# Notebook: a minibinder against a DUF4252 domain-containing protein

## The starting design and how it sat

The starting design was a helical minibinder of 85 residues. Its target was a DUF4252 domain-containing protein from Ignavibacteria, possibly only one domain of it. Every structure here was modelled, and every effect on binding is a prediction read from those models, not a measurement.

Target sequence: MLKRYLLIALFLVTGSGFAQQLSYNEFIELLNMADTVVKVDDFLISRGFEYFTGDYKDSVKSYSYNTPLTDDYSVGVNYTGETVALSVFEISNSLERWKYFKGIAKDSGYKVESSKIEKDGALVITYKNIDYIMTLVRKKESKLIKSTINTYYFKLEKVKK

Starting design: HDDESEEERERREARLDQLIEKLAELPPERAVRRAGQLVVMIKDQSGGNSEAAEEMAQEILEFAQARARGRGESPEEARERRRAR

In silico complex, binder last:
């Protein structure tokens, strides 16, 4: 009886199709498996994302995906004219995602490589551990008189060996 | 500085048209949030110092902000304005 309740609860949580946010480990999984756009598409669609847009510049090809219920959350993959992913990324307007990845940096052996404010006011923090480089960007946008919109960007790439 | 080929320019304009059409499908406030996200993404993907990327980002943001303020253009009007420059 108790085992069945635990299985039903796990199924309801995992089978909901409401996995609107990827975990850090899911980003690592994506980064390590993203050798074709088909695999990226399969991975993200199975998690409830849908394709949004791509950039077809000569040096970088990017593919981004949204959640269908909100437009406040996007994930994607960057390539450099090759089939192997250079980096994976997330963009949101969620302070909770910013805090989540800062916590991952603290708990996963990252050290701050640099921290700077760009000309446009964006805060860029680069973290590095033995395996990965994590970039976090926070950009405050005050384009409407009544509101301020913060954009949070996470990028993860492998350390070149 | 950006020695963009005619072919590259056409691809950039087509991408810009597509993004503006997608933003026009969203409610104005959501389009502003999405536009801000696109600006950050485009800047990172360009390596941070592309005049073409900055122009694209500005067009996206202006389109969304104008709609949110009740002065919006249609996607077709925005395209015509760009071609007139």
């Amino acid at each position: 009886m108790l085992k069945r309740y635990l299985l039903i609860a796990l199924f309801l949580v995992t089978g909901s199709g409401f996995a609107q946010q990827l975990s850090y480990n899911e980003f690592i999984e994506l980064l390590n498996m993203a050798d074709t756009v088909v695999k990226v598409d399969d991975f993200l669609i199975s998690r409830g994302f849908e394709y949004f847009t791509g950039d077809y510049k000569d040096s970088v090809k990017s593919y981004s995906y949204n959640t269908p219920l909100t437009d406040d959350y996007s994930v994607g993959v960057n390539y450099t004219g090759e089939t192997v992913a250079l980096s994976v990324f997330e963009i949101s307007n969620s302070l909770e995602r910013w805090k989540y990845f800062k916590g991952i940096a603290k708990d996963s052996g990252y050290k701050v490589e640099s921290s700077k404010i760009e000309k446009d006011g964006a805060l860029v923090i680069t973290y590095k551990n033995i395996d990965y480089i994590m970039t976090l960007v926070r950009k405050k946008e005050s384009k409407l008189i009544k509101s301020t919109i913060n954009t949070y960007y996470f990028k993860l790439e492998k350390v070149k060996k | 500085h950006d020695d963009e080929s005619e072919e590259e320019r056409e691809r950039r304009e087509a991408r810009l048209d597509q993004l503006i059409e997608k933003l026009a499908e969203l409610p104005p406030e959501r389009a502003v949030r999405r536009a801000g996200q696109l600006v950050v993404m485009i800047k990172d993907q360009s390596g941070g110092n592309s005049e073409a990327a900055e122009e694209m980002a500005q067009e996206i943001l202006e389109f969304a902000q104008a709609r949110a303020r009740g002065r919006g253009e249609s996607p077709e009007e925005a395209r015509e304005r760009r071609r007139a420059r």

Helices 1 and 2 of the binder carried most of the modelled interface, lying across target strands and the loops beside them. Arginines faced the target's acidic loops: Arg15 paired with Asp55, Arg30 with Asp71, and Arg33 with Asp72. Arg34 hydrogen-bonded to the target's Asn66 and Ser74. Lower on helix 2, Met41 lay against the target's Phe89 and Ile91, and Asp44 formed a salt bridge with the target's Lys155. This design was the first current lead.

## The middle of helix 2

The first mutant carried Gln37Phe and Gln65Glu. In the lead, Gln37 hydrogen-bonded to the target's Asn93 and to the backbone of Asp72, and also touched Ile91. Gln65, on helix 3, only grazed the target's Lys143. Of the two, the better predicted binder was the current lead, which stayed in place. Phe37 covered more of the target, from Asp72 to Ser74, Ile91 to Asn93, and Thr151, while Glu65 hydrogen-bonded to Ser142. The contacts did not explain the drop, and neither substitution could be singled out.

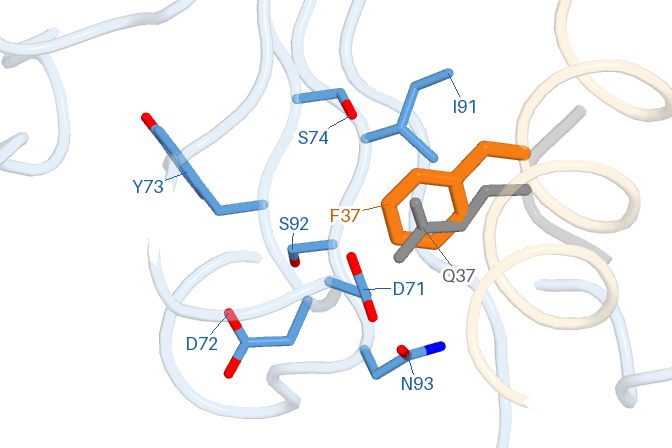
Close-up of Gln37Phe, with the old side chain in gray, the new one in orange, and target residues including Asp72, Tyr73, Ile91 and Asn93 in blue. Here and below, any dashes link polar atoms that lie close in one sampled model; only those that persist from model to model count as bonds in the text.

The next mutant combined Gly36Tyr, Gln65Glu and Glu80Arg. Gly36 had made only slight contact with the target's Thr151, Gln65 had grazed Lys143, and Glu80, on helix 4, had no steady contact. Introduced together, the three gave a predicted affinity that was about conserved, and the lead was kept. Tyr36 now lay against the target's Glu141 and Glu65 against Leu144; Arg80 still touched nothing steadily. The added contact at position 36 probably contributed little here.

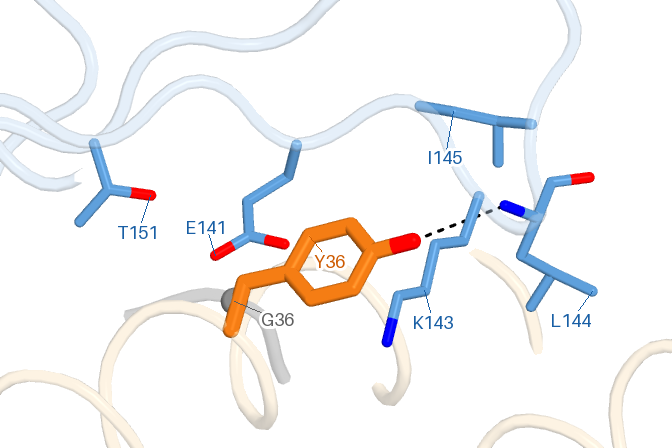
Close-up of Gly36Tyr, with target residues including Glu141, Lys143, Leu144 and Thr151.

Lys22Arg, Arg33Gln and Gln37Ala were then tried together. Lys22 had hydrogen-bonded to the backbone of the target's Phe52 and rested on its side chain. Arg33 had paired with Asp72 and touched Asn93 and Ile149, and Gln37 had the contacts described above. Set against the current lead, this mutant was predicted to bind far less well, and the lead stood. The model gave no pose reliable enough to read contacts from. Alanine is probably too short to replace what Gln37 did, though three changes were made at once.

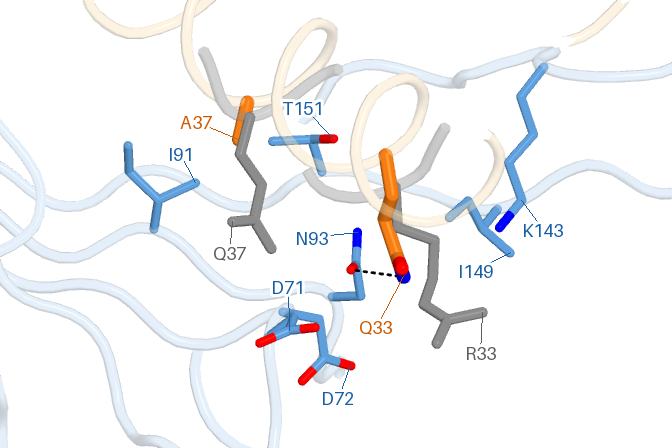
Close-up of Gln37Ala and Arg33Gln, with target residues including Asp72, Ile91, Asn93 and Ile149.

## The arginines and the acidic loops

Another mutant held Arg33Gln, Gln45Glu and Gln65Arg. Arg33 had its salt bridge with the target's Asp72, Gln45 hydrogen-bonded to Ser62, and Gln65 sat loosely by Lys143. Of the lead and this mutant, neither was predicted to be clearly the better binder, so the lead was retained. Gln33 hydrogen-bonded to the target's Asn93 and still touched Ile149. Glu45 kept its contact with Ser62 but sat near the like-charged Asp55, and Arg65 made only light contact with Glu141 and Ser142. Glutamine's polar side chain may have partly made up for the lost charge at position 33.

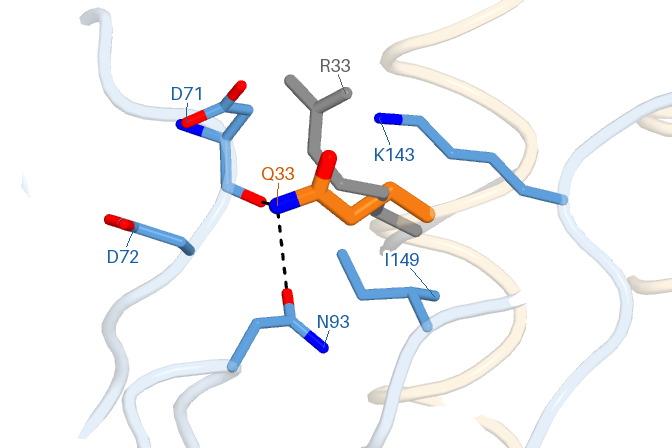
Close-up of Arg33Gln, with target residues including Asp71, Asp72, Asn93 and Ile149.

Four substitutions followed in one mutant: Arg15Tyr, Lys22Met, Arg30Trp and Gln65Glu. Arg15 and Arg30 had formed salt bridges with the target's Asp55 and Asp71, Lys22 had bonded to the backbone of Phe52, and Gln65 had brushed Lys143. Together they gave a predicted affinity that was severely compromised, and the lead did not change. No trustworthy pose came out, so the new contacts are unknown. A likely factor was the loss of positive charge facing acidic residues, but the four changes cannot be separated.

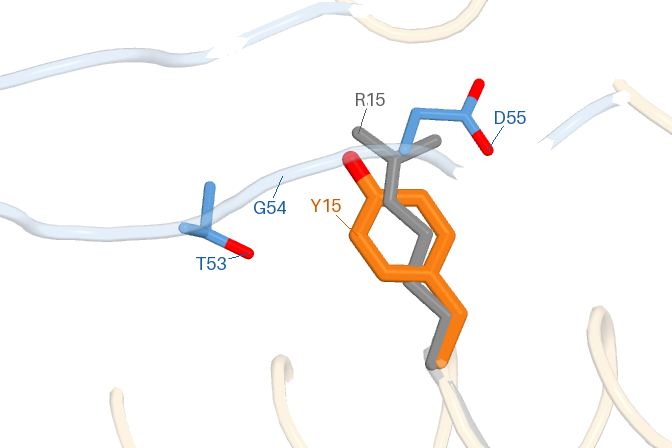
Close-up of Arg15Tyr, with the variant laid onto the earlier design's pose and target residues Thr53, Gly54 and Asp55.

Arg33Asp, Arg34His and Gly36His made up the next mutant. Arg33 had paired with the target's Asp72, Arg34 had bonded to Asn66 and Ser74 and rested on Asp71, and Gly36 had only skimmed Thr151. Compared with the lead, its predicted binding was far inferior, and the lead was kept. Asp33 found a salt bridge with the target's Lys143 but sat close to Asp72. His34 held on to Asp71, His36 bonded to Glu141, and the binder's Arg15 lost its salt bridge with Asp55. Repulsion between Asp33 and Asp72 probably hurt.

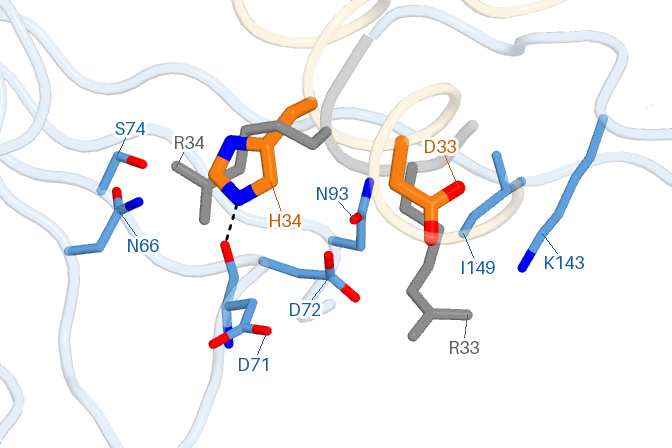
Close-up of Arg34His and Arg33Asp, with target residues including Asn66, Asp71, Asp72 and Lys143.

The following mutant repeated Lys22Arg, Arg33Gln and Gln37Ala and added Gln45Glu. The residues replaced had bonded to the backbone of the target's Phe52, to Asp72, to Asn93 and to Ser62. Of the two, the current lead was predicted to be much the better binder, and it remained. Again there was no dependable pose. Arg33Gln and Gln45Glu had appeared together in a mutant that held level, so suspicion shifted towards Lys22Arg and Gln37Ala, without separating them.

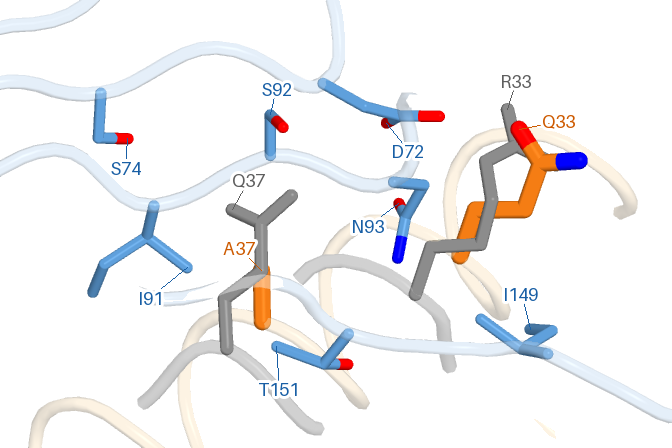
Close-up of Gln37Ala and Arg33Gln, with target residues including Asp72, Ile91, Asn93 and Thr151.

Next came the pair Arg34Ala and Gln37Ala. Arg34 had reached the target's Asn66, Ser74 and Asp71, and Gln37 had reached Asp72, Ile91 and Asn93. Introduced into the binder, the pair gave a predicted affinity that was heavily compromised, leaving the lead as it was. The pose could not be trusted. Two long polar side chains had become short, nonpolar ones, which probably left this stretch of helix 2 with too little to hold the target.

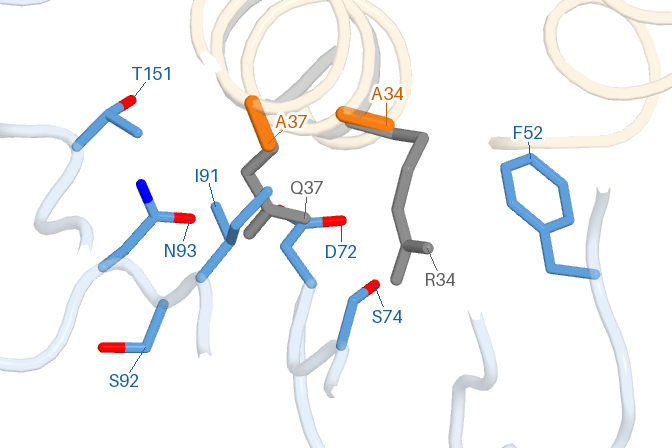
Close-up of Gln37Ala and Arg34Ala, with target residues including Asp72, Ser74, Ile91 and Asn93.

Leu26Ile, Arg30Gln and Arg34Trp were then combined. Leu26, in a loop, had no steady contact; Arg30 had its salt bridge with the target's Asp71, and Arg34 had bonded to Asn66 and Ser74. Against the lead, the mutant's predicted binding was found to be far inferior, and the lead held. No reliable contacts could be read. Both arginines near Asp71 had lost their charge, a plausible cause, though Leu26Ile came along with them.

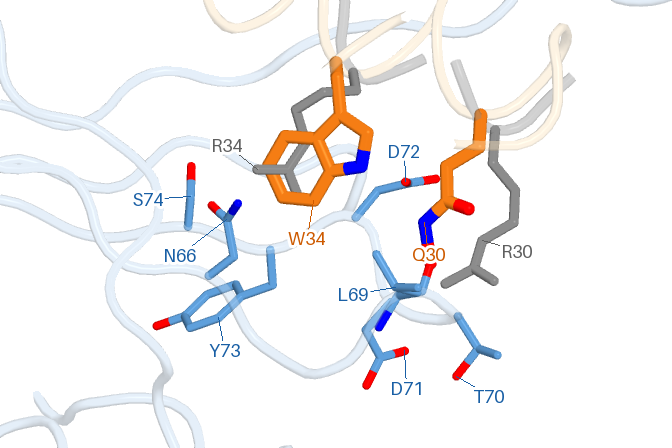
Close-up of Arg34Trp and Arg30Gln, with target residues including Asn66, Asp71, Asp72 and Ser74.

## From helix 1 to the edge of helix 3

A broader mutant carried Arg11Asn, Gly36Pro, Leu38Met and Gln45Ser. Arg11 had lightly touched the target's Tyr56, Gly36 had skimmed Thr151, Leu38 had rested on Phe52, and Gln45 had bonded to Ser62. Of the lead and this mutant, neither was predicted to be clearly the better binder, and the lead stayed. The binder shifted in its pose. Asn11 and Met38 kept their predecessors' contacts, Pro36 made none that lasted, and Ser45 bonded to the target's Asp55. The binder's Arg15 moved from Asp55 towards Tyr56 and Lys57, and Gln37 lost its bond to Asn93. These gains and losses may have roughly cancelled.

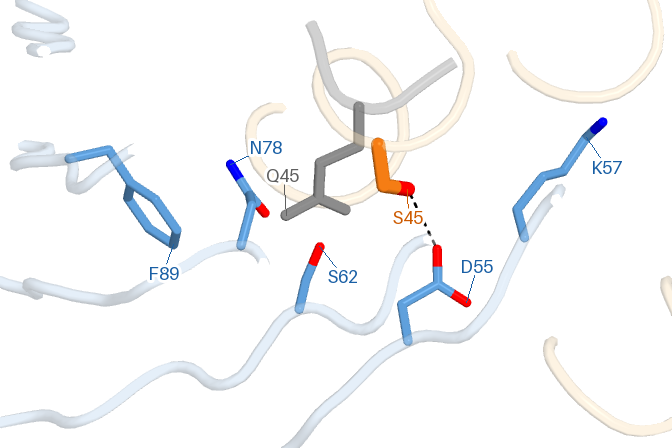
Close-up of Gln45Ser, with target residues Asp55, Lys57, Ser62, Asn78 and Phe89.

Gln18Asn and Arg34Ser came next. Gln18 had lightly touched the target's Thr53, while Arg34 had bonded to Asn66 and Ser74 and rested on Asp71. The two gave a predicted affinity that was compromised, plainly but not drastically, and the lead was unchanged. Neither Asn18 nor Ser34 made a steady contact. Both new side chains were shorter, and serine also lacked arginine's charge, which probably explains the lost reach.

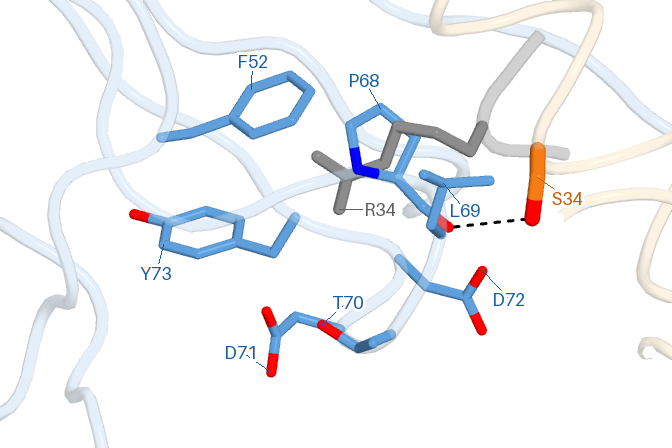
Close-up of Arg34Ser, with target residues including Phe52, Thr70, Asp71 and Asp72.

The next mutant held Gly36Gln and Ala53Met. Gly36 had only skimmed the target's Thr151, and Ala53, on helix 3, had touched nothing steadily. Set against the current lead, its predicted binding was found to be superior, and both substitutions were carried forward in a new lead. Gln36 lay against the target's Glu141 and Met53 against Lys57. Longer side chains had probably reached surface the smaller ones could not, though the pair's shares are unknown.

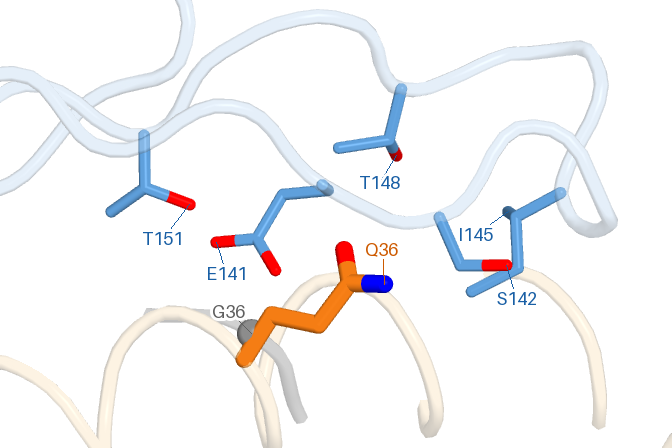
Close-up of Gly36Gln, with target residues including Glu141, Ser142 and Thr151.

## Helix 2 over the strands

From this lead, Gln18Phe and Gln37Leu were tried. Gln18 now hydrogen-bonded to the target's Thr53, and Gln37 still held Asn93 and the backbone of Asp72. Of the two, the current lead was predicted to be by far the better binder, and it stayed. The model settled on no dependable pose. Neither new side chain can hydrogen-bond, a possible cost, but the contacts could not be checked.

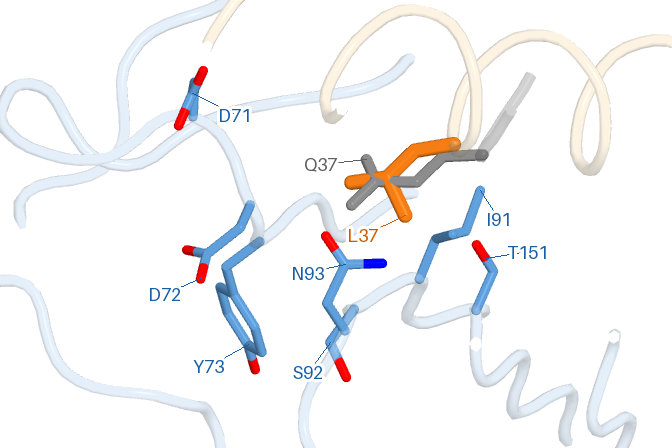
Close-up of Gln37Leu, with target residues including Asp72, Ile91, Asn93 and Thr151.

Gln37Phe returned, this time with Met41Val and Ile60Leu. Gln37 had its usual polar contacts, Met41 lay on the target's Phe89 and Ile91, and Ile60, on helix 3, touched nothing steadily. Together they gave a predicted affinity that was improved, and all three were carried forward in a new lead. Phe37 spread over the target's Asp72, Ile91, Ser92, Asn93 and Thr151; Val41 touched Phe89 and Tyr153, and the binder's Val40 gained Ile91. The broad aromatic side chain may have suited this surface, but the same substitution had sat in a weaker mutant earlier, so its benefit seemed to depend on its companions or background.

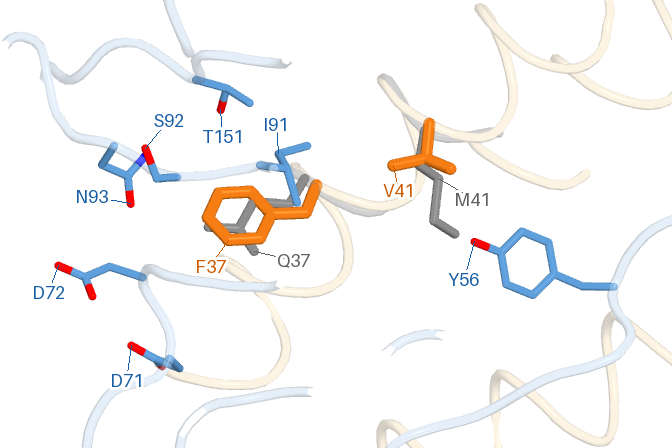
Close-up of Gln37Phe and Met41Val, with target residues including Tyr56, Asp72, Ile91 and Thr151.

Arg12Val, Asp44Asn and Gln65Asn were introduced next. Arg12 had no steady contact; Asp44 bonded to the target's Tyr153 and formed a salt bridge with Lys155; Gln65 rested on Leu144. Against the lead, the mutant's predicted binding was far inferior, and the lead remained. The pose shifted. Asn44 touched Ile91 and Tyr153 without the salt bridge, Asn65 had little hold on Leu144, and the binder's Lys22 lost Phe52. The missing charge at position 44 was probably part of the cost.

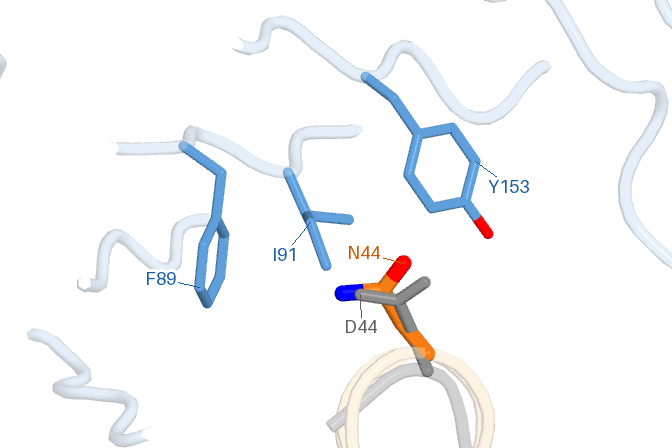
Close-up of Asp44Asn, with the old binder laid onto the new pose and target residues Phe89, Ile91 and Tyr153.

Asp2Pro, Gln18His, Gln45Leu and Gln65Phe formed the following mutant. Asp2 and Gln18 had no steady contact in this lead, Gln45 bonded to the target's Ser62 and Asn78, and Gln65 rested on Leu144. Of the two, the better predicted binder was the mutant, and all four substitutions were carried forward in a new lead. His18 bonded to the target's Thr53, and Phe65 stayed on Leu144. Leu45 gave up the polar bonds, settled against Tyr56 and Lys57, and bonded to Lys57 through its own backbone. Nonpolar contact with Tyr56 probably helped, though the four were not separated.

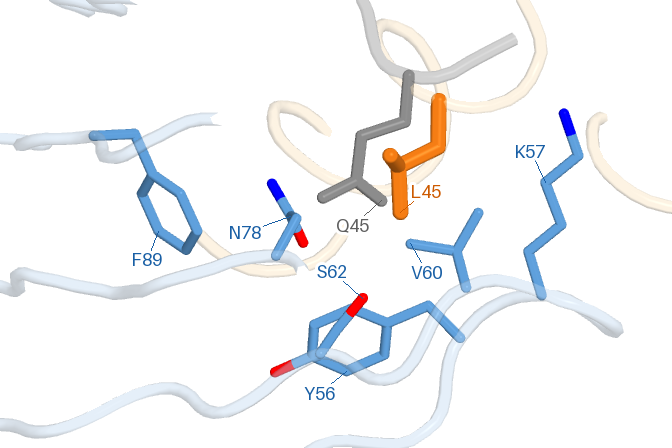
Close-up of Gln45Leu, with target residues including Tyr56, Lys57, Ser62 and Asn78.

## Lysine 22 and the lower end of helix 2

Lys22Tyr and Met53Glu were tested on this lead. Lys22 bonded to the backbone of the target's Phe52 and touched Phe52 and Thr53, while Met53 lay on Lys57. The pair gave a predicted affinity that was severely compromised, so the lead was kept. Tyr22 still touched Phe52 but lost the hydrogen bond, and Glu53 hardly met Lys57 despite its opposite charge. The binder's Arg15 also lost its salt bridge with Asp55. Tyrosine's lack of positive charge may have mattered in this acidic neighborhood.

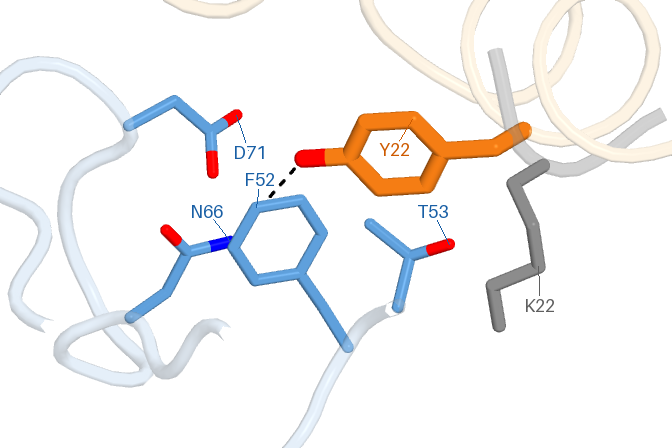
Close-up of Lys22Tyr, with target residues Phe52, Thr53, Asn66 and Asp71.

Arg33Tyr, Asp44Met and Leu45Gln were then combined. Arg33 bonded to the target's Asn93, Asp44 held Tyr153 and Lys155, and Leu45 sat on Tyr56 and Lys57. Set against the lead, the mutant's predicted binding was found to be inferior, and the lead stood. The pose shifted again. Tyr33 bonded to the target's Asp72 and Asn93, Met44 touched Ile91 and Tyr153, and Gln45 returned to polar contacts around Ser62. The binder's Arg11 and Arg15 lost contacts with Asp58 and Asp55. Methionine cannot form the salt bridge that Asp44 made, a likely part of the loss.

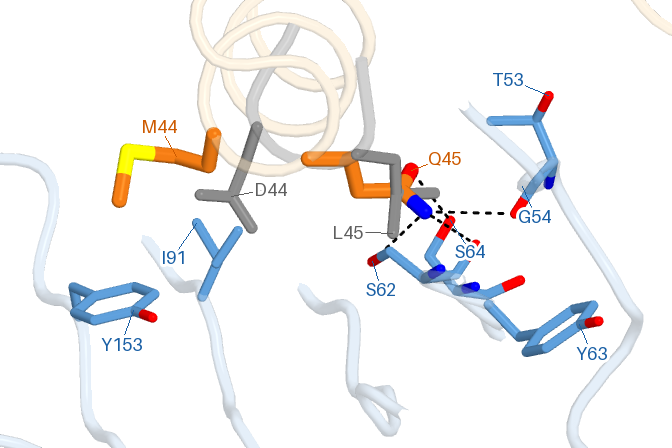
Close-up of Leu45Gln and Asp44Met, with the old binder laid onto the new pose and target residues including Thr53, Ser62, Ile91 and Tyr153.

## The final lead

The best design overall was therefore the lead that took in Asp2Pro, Gln18His, Gln45Leu and Gln65Phe on top of the earlier gains. It was predicted to bind far better than the starting design.

Final design: HPDESEEERERREARLDHLIEKLAELPPERAVRRAQFLVVVIKDLSGGNSEAMEEMAQELLEFAFARARGRGESPEEARERRRAR

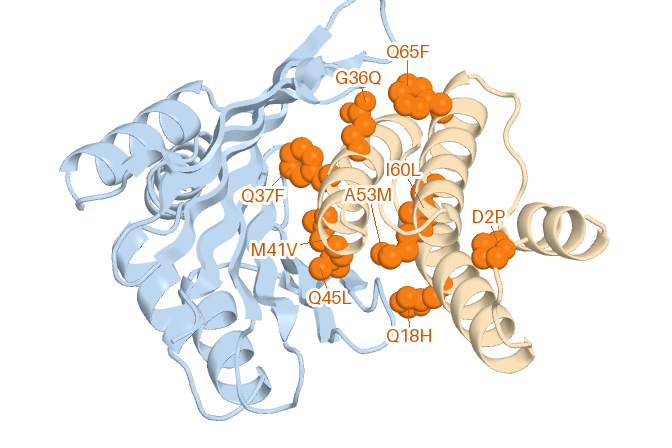
The whole final complex, with the target in pale blue, the binder in pale orange, and the side chains that differ from the start shown as orange spheres.

## What this target wants from a binder

The predictions favored positive charge opposite the target's acidic loops. Arg15, Arg30 and Arg34 faced Asp55 and Asp71, and every mutant that replaced any of them fell, though always with other changes present. Lys22 looked similarly hard to replace: even arginine appeared there only in mutants that fell far. Position 33 was more forgiving, since glutamine appeared once without loss, but an acid beside Asp72 is best avoided.

Over the strands, position 37 favored a large aromatic side chain in the right background. Phenylalanine appeared in one weaker and one stronger mutant, while alanine and leucine appeared only in much weaker ones. Position 44 favored an acid to meet Lys155 and Tyr153; both the neutral amide and methionine came with losses.

Around Tyr56, Lys57 and Leu144, the predictions favored nonpolar side chains at positions 45, 53 and 65, where leucine, methionine and phenylalanine arrived with gains. Position 45 also tolerated polar residues in some mutants. Position 36 accepted several kinds of residue, with glutamine in the improved design, and histidine at position 18 offered a bond to Thr53. Because these changes came in groups, their separate worth remains open, and testing them singly would be the natural next step.